The target was 3-dehydroquinate dehydratase from Hydrogenobaculum sp.

Target sequence: MKIAIPITDENFDEVLLKARNADILEFRVDSFTNKDISFVSGLLKKAKENGFETILTIRSEKEGGAYVENRVEMFEKLMPLSDYTDIELSSTDIIAYISRLSKEYNKKLIVSYHNFEMTPANFVIKETIREALRYGDIPKIALKANSYEDVARLMCSAIDIKTPKILISMGEFGKISRIAGFIFGSFISYAYLEKPNAPGQLSLEEMLKLKEMFYLR

Starting nanobody, numbered sequentially: EVQLVESGGGLVQPGGSLTLSCAASGFTVSDYITAWYRQAPGKKRELVAGIFQGGKTYYMDSVKGRFTISRDNAKNSVYLQMNSLRAEDTAVYYCATLLVYSRGGRLRRKLLWGQGTLVTVSS

Co-folded model of the target and the binder:
């Protein structure tokens, strides 16, 4: 199980020191103050110099991010500098192109889907994963859990899918999924450094303690 | 064998100045991020200032404009110039370098710490 920290350009130098025990930095470029490509490139290189893997994420407005005027150009220029790139399944206008770029650059592509309101029926979950796999290497499924049953439904719906995946039950009911998802094949879990961005998130410190407790070997 | 040794702490009056030194041995200090931390009695150790491999610096808000971190590559040392000192700057100051190393084919990170040097700001 790898631990990823979503970051912005705010206090980046301090972030590197505080996140030292994480595996991955997720660059939420949609949330950066400075979106200049050369500036973001420099930060990606700094992360790599310090031994972090990186996820390039320019989250679409439709799935909780912000508008970025030159989004496609940023993917073109920044993907080669990253270990993973995240593209939303709902980004239907560019996803085929981004998928082709990832293969040309020989980079891993995370194809993400968010439902901020609910956990849909199990059939829908399985079809969403299958569709994500048409475009990329790693399906990422993040669904709002309105009960503990919703958590179980997500985790169990994905258990038969043997490819690497990322499974998140969002909200307070879903907190357990951030550590338990590994048993169901979720290989990346996201933690926060200072304060949560949303209910149900675990801090890096909490995640490290739980990982040591449950995954001793 | 890698080591950091701090020096330059002492007693100083409010508004005074002090220069802390951090000498690195066993590794090239400019290959890694080096930072100063401080720990006041009964408080957690906190980041103060840092310097990147390429020389870019950063500071916590409470010390910006008063403290300057610098590096001398020829002496393999990092410095903290502290000006306009205040009583709340009283702490043990630690130098730390973020070492990056390979273990089992994977990159790892750990902070290498010095022993600390005491700074007391008192009337």

All structures and effects on binding described here were computed, not measured.

The first round put histidine in place of Tyr32 and serine in place of Thr34, two CDR1 residues with no stable target contact. The predicted effect was negative. Neither replacement engaged the target, but binder Leu47 lost target Glu14 and other contacts shifted, suggesting an indirect change in how the nanobody sat.

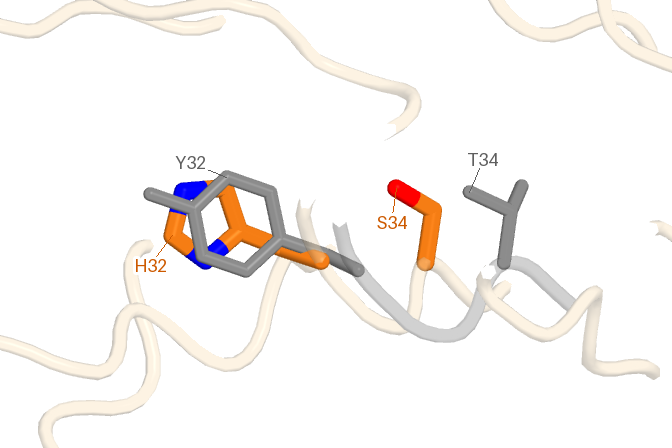
Binder His32 and Ser34, with old side chains gray, new ones orange, and no target residue (blue in other close-ups) near enough to draw. These views use one predicted model apiece and draw its polar contacts as dashes; only those that persist from model to model count as bonds in the text.

Round two tried threonine in place of Gln53, which hydrogen-bonded from CDR2 to target Asn50, and asparagine in place of the noncontacting Leu99 in CDR3. The pair was predicted to be harmful. Thr53 only grazed target Lys46 and was probably too short to keep the hydrogen bond, while Asn99 made no lasting contact.

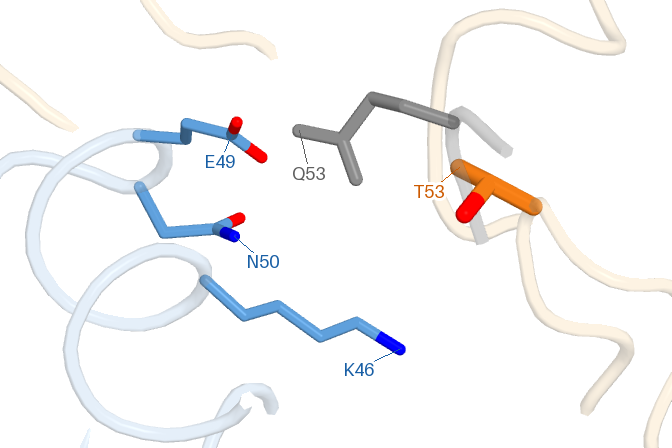
Threonine in place of Gln53, with target Lys46, Glu49 and Asn50.

Next came arginine in place of Thr57, a noncontacting CDR2 residue, and tyrosine in place of Arg109. From CDR3, Arg109 had hydrogen-bonded to the target backbone at Arg20, Ala22, Asn50 and Gly51. The predicted effect was strongly negative, and the binder could not be placed reliably. Tyrosine probably could not reproduce those bonds, although Arg57 may have contributed.

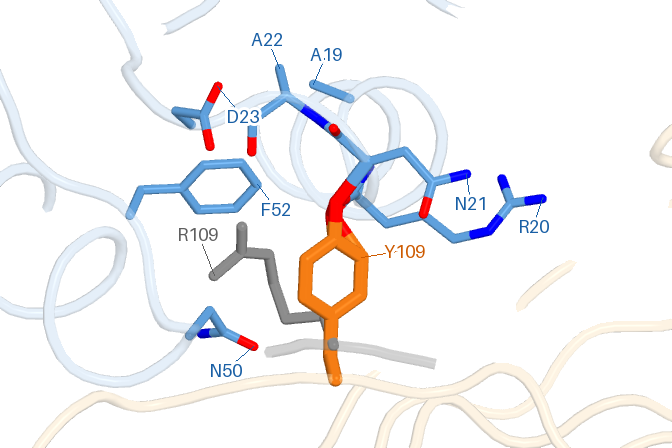
Tyrosine in place of Arg109, with target Arg20, Ala22, Asn50 and Phe52.

Round four combined lysine in place of Arg109 with glutamate in place of Tyr58, a CDR2 residue resting on target Asp13 and Leu17. This was predicted to be harmful. Lys109 kept the backbone bonds to target Arg20 and Ala22, but Glu58 lay against target Asp13 and Glu14, making charge repulsion a plausible cause.

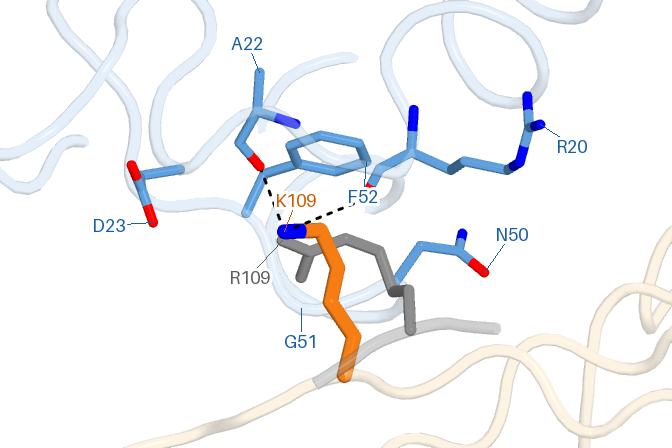
Lysine in place of Arg109, with target Arg20, Ala22, Gly51 and Phe52.

Round five put tryptophan in place of Tyr58 and glutamate in place of binder Phe52, whose CDR2 ring had touched target Asp13, Leu16 and Lys46. The predicted effect was positive, and this design replaced the start as the template for further mutations. Trp58 still covered target Asp13 and Leu17, while Glu52 formed a salt bridge with Lys46 despite the nearby charge of Asp13. Either the bridge or the broader ring could have helped.

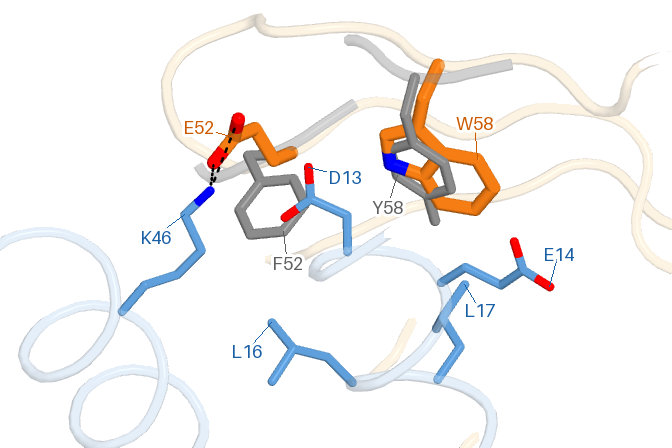
Binder Glu52 and Trp58 replacing Phe52 and Tyr58, with target Asp13, Leu17 and Lys46.

On that template, lysine in place of Arg109 was paired with tyrosine in place of Leu98, a CDR3 residue lying against target Leu17 and Arg20. Together they were predicted to be very harmful. No dependable binding arrangement emerged, so crowding by the larger ring was only a guess.

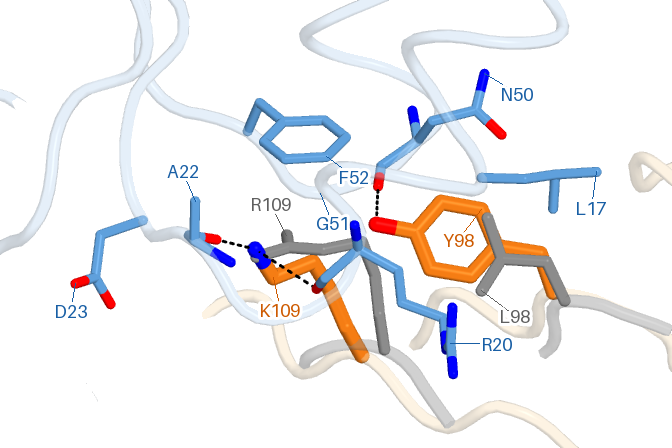
The mutations to Tyr98 and Lys109, with target Leu17, Arg20 and Asn50.

Round seven used leucine in place of Arg109 and isoleucine in place of Leu111, which had leaned on target Arg20 from CDR3. The predicted effect was sharply negative, leaving the binder's position uncertain. Leucine's side chain cannot donate hydrogen bonds, so the attachment to the target backbone was probably lost.

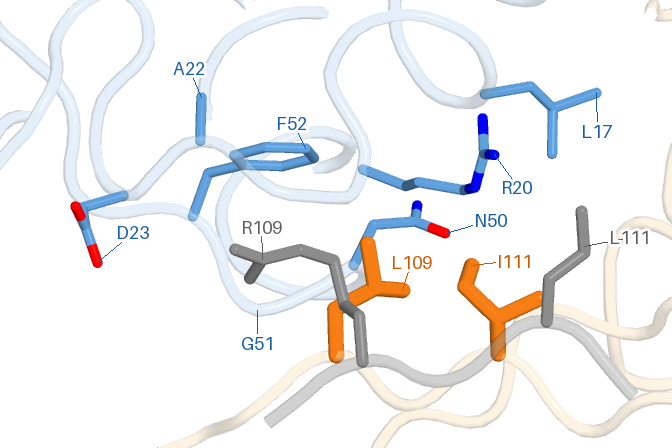
The mutations to Leu109 and Ile111, with target Leu17, Arg20 and Ala22.

Round eight introduced tryptophan in place of Ile33 in CDR1 and histidine in place of Leu107 in CDR3. Ile33 had touched target Leu16 and Leu17, and Leu107 target Gly51. These mutations were predicted to be harmful. His107 kept its contact, but Trp33 reached only Leu17, which binder Trp58 no longer touched. The bulky new ring may have disturbed neighbouring packing.

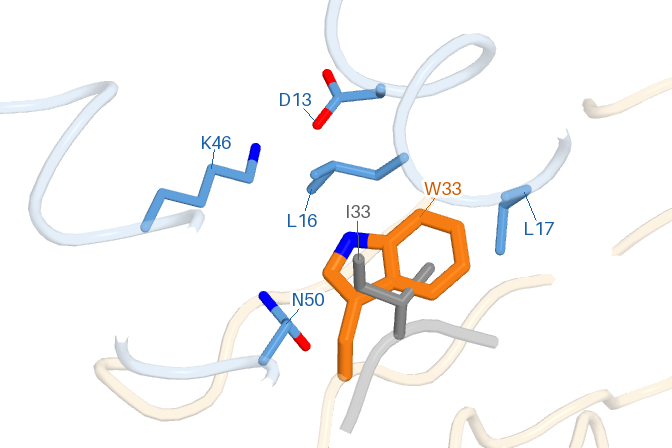
Tryptophan in place of Ile33, with target Leu16, Leu17 and Asn50.

Tyrosine in place of Arg109 then returned alongside glutamate in place of Leu111, changing two partners of target Arg20. The predicted effect was strongly negative, with no trustworthy model of the complex. Any attraction between Glu111 and Arg20 apparently could not make up for the lost bonds and packing.

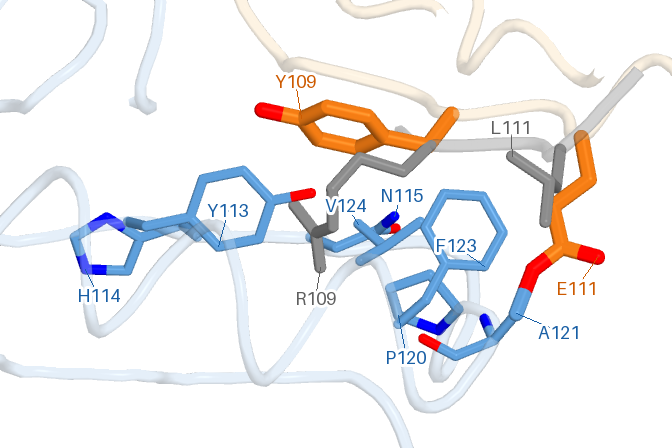
The mutations to Tyr109 and Glu111, with the old binder overlaid on the new pose near target Tyr113, His114 and Phe123.

Round ten tested just isoleucine in place of Gln53, the hydrogen-bond partner of target Asn50. It was predicted to be slightly harmful. Ile53 made no persistent contact, suggesting that the glutamine's bond was useful but not essential.

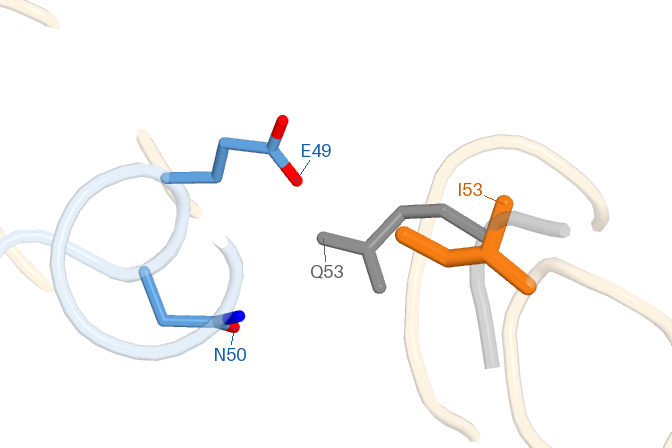
Isoleucine in place of Gln53, with target Glu49 and Asn50.

Round eleven put leucine in place of both Glu52, which was paired with target Lys46, and Trp58, which covered target Asp13 and Leu17. The predicted effect was positive, and both leucines entered the template. Each touched target Asp13, as did binder Lys56, while binder Gln53 gained contact with target Glu49. The salt bridge appeared dispensable. Removing a negative charge near Asp13, or fitting closer with less bulk, may have outweighed it.

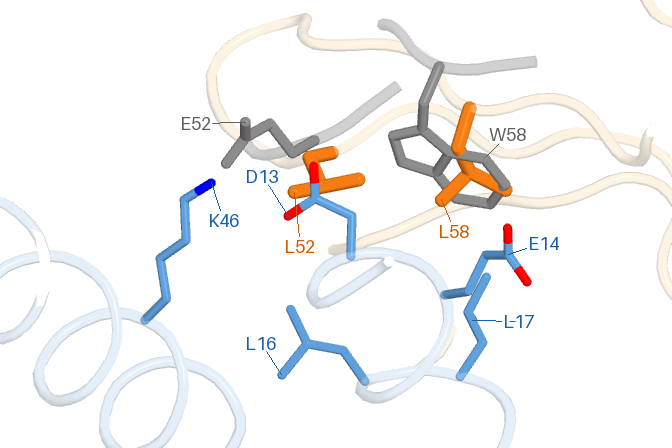
Leucine in place of Glu52 and Trp58, with target Asp13, Leu17 and Lys46.

Next was lysine in place of Gln53, which now touched target Glu49 as well as bonding to Asn50. This mutation was predicted to be very harmful. Lys53 merely brushed both residues and formed no salt bridge with Glu49. Binder Ile33 also lost target Asn50, and binder Leu98 lost target Arg20, so the long, charged side chain may have unsettled the wider interface.

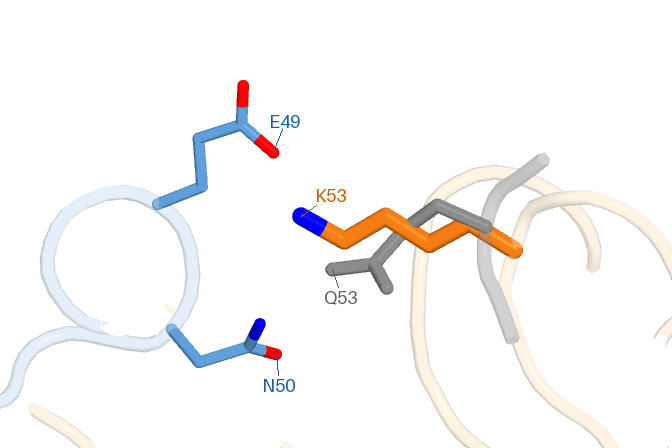
Lysine in place of Gln53, with target Glu49 and Asn50.

Round thirteen isolated lysine in place of Arg109, which in this template bonded to the target backbone at Arg20, Ala22 and Gly51. The mutation was predicted to be slightly helpful and was kept. Lys109 retained the bonds to Arg20 and Ala22 and nestled against target Arg20, Gly51 and Phe52, perhaps fitting better as a slimmer cation. That cast suspicion on Glu58 and Tyr98 in the earlier pairings, although their templates differed.

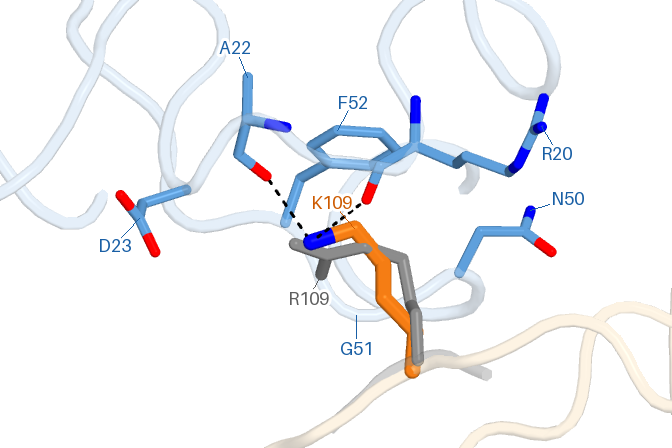
Lysine in place of Arg109, with target Arg20, Ala22, Gly51 and Phe52.

Round fourteen put serine in place of Val100, which rested on target Asn50 from CDR3, and proline in place of Lys109, with its bonds to the target backbone at Arg20 and Ala22. The predicted effect was severely negative, and the nanobody found no well-defined position. Proline cannot donate those hydrogen bonds and may also have distorted the loop, though the serine's share in the result was unknown.

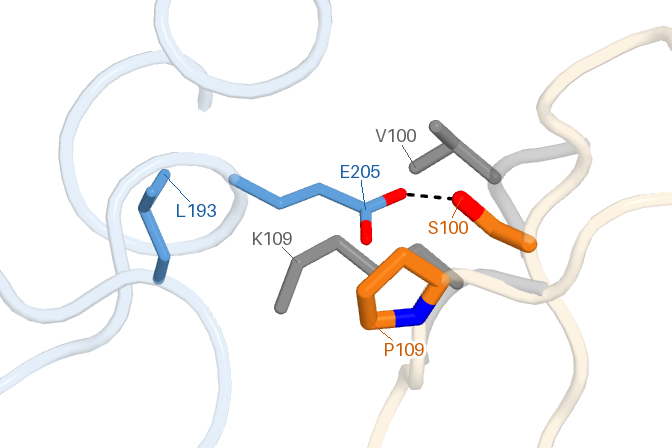
The mutations to Ser100 and Pro109, with the old binder overlaid on the new pose near target Leu193 and Glu205.

Round fifteen tried arginine in place of Lys56, which formed a salt bridge from CDR2 to target Asp13, and valine in place of Leu58, which touched target Asp13 and Glu14. The pair was predicted to be harmless but brought no clear gain, so the template stayed. Arg56 preserved the bridge, and Val58 added target Leu17 to the old contacts. Some CDR3 packing disappeared, so gains and losses may have cancelled.

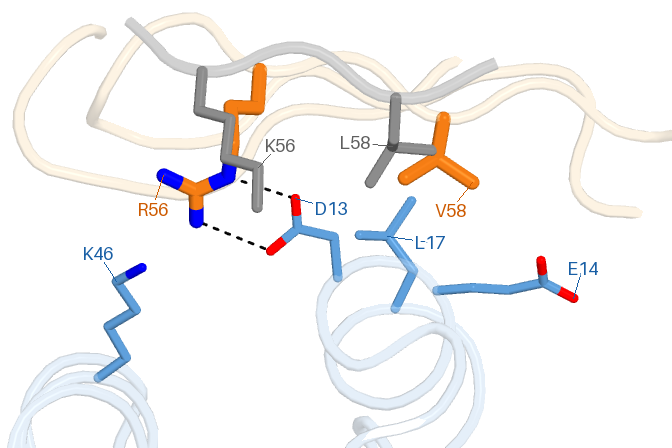
The mutations to Arg56 and Val58, with target Asp13, Glu14, Leu17 and Lys46.

The best design overall was the template from round thirteen, with leucine in place of both binder Phe52 and Tyr58, and lysine in place of Arg109. Against the start, the predicted effect was strongly positive, and the interface was modelled with confidence.

Final nanobody: EVQLVESGGGLVQPGGSLTLSCAASGFTVSDYITAWYRQAPGKKRELVAGILQGGKTLYMDSVKGRFTISRDNAKNSVYLQMNSLRAEDTAVYYCATLLVYSRGGRLRKKLLWGQGTLVTVSS

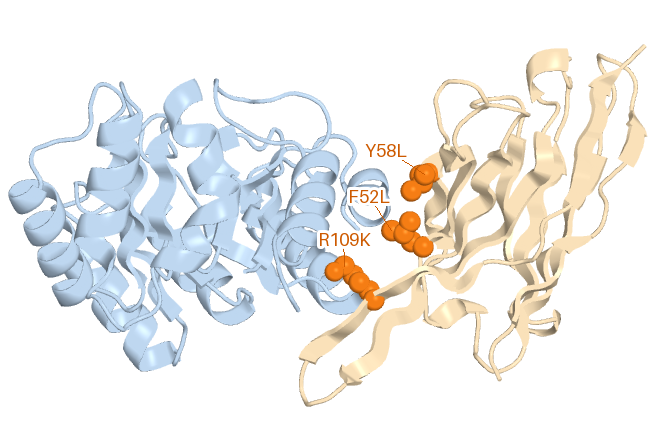
The whole final complex, with the target pale blue, the binder pale orange, and the changed side chains Leu52, Leu58 and Lys109 as orange spheres.

For this target, the predictions favored a long, positively charged hydrogen-bond donor at binder position 109, either lysine or arginine, reaching the target backbone at Arg20 and Ala22. Every design with tyrosine, leucine or proline there lost a reliable placement, although each carried a second mutation. Around that anchor, they favored keeping the aliphatic binder residues Ile33, Leu98, Val100, Leu107 and Leu111 against target Leu16, Leu17, Arg20, Asn50 and Gly51. Larger rings at binder positions 33 and 98 looked unfavorable, again only in paired mutations.

In CDR2, the predictions favored modest nonpolar side chains facing target Asp13, with leucine at position 52 and leucine or valine at 58. They also favored keeping lysine or arginine at 56 to pair with that aspartate, and glutamine at 53 to bond with target Asn50. They argued against lysine at 53 and, less directly, against a negative charge at 58 beside target Asp13 and Glu14.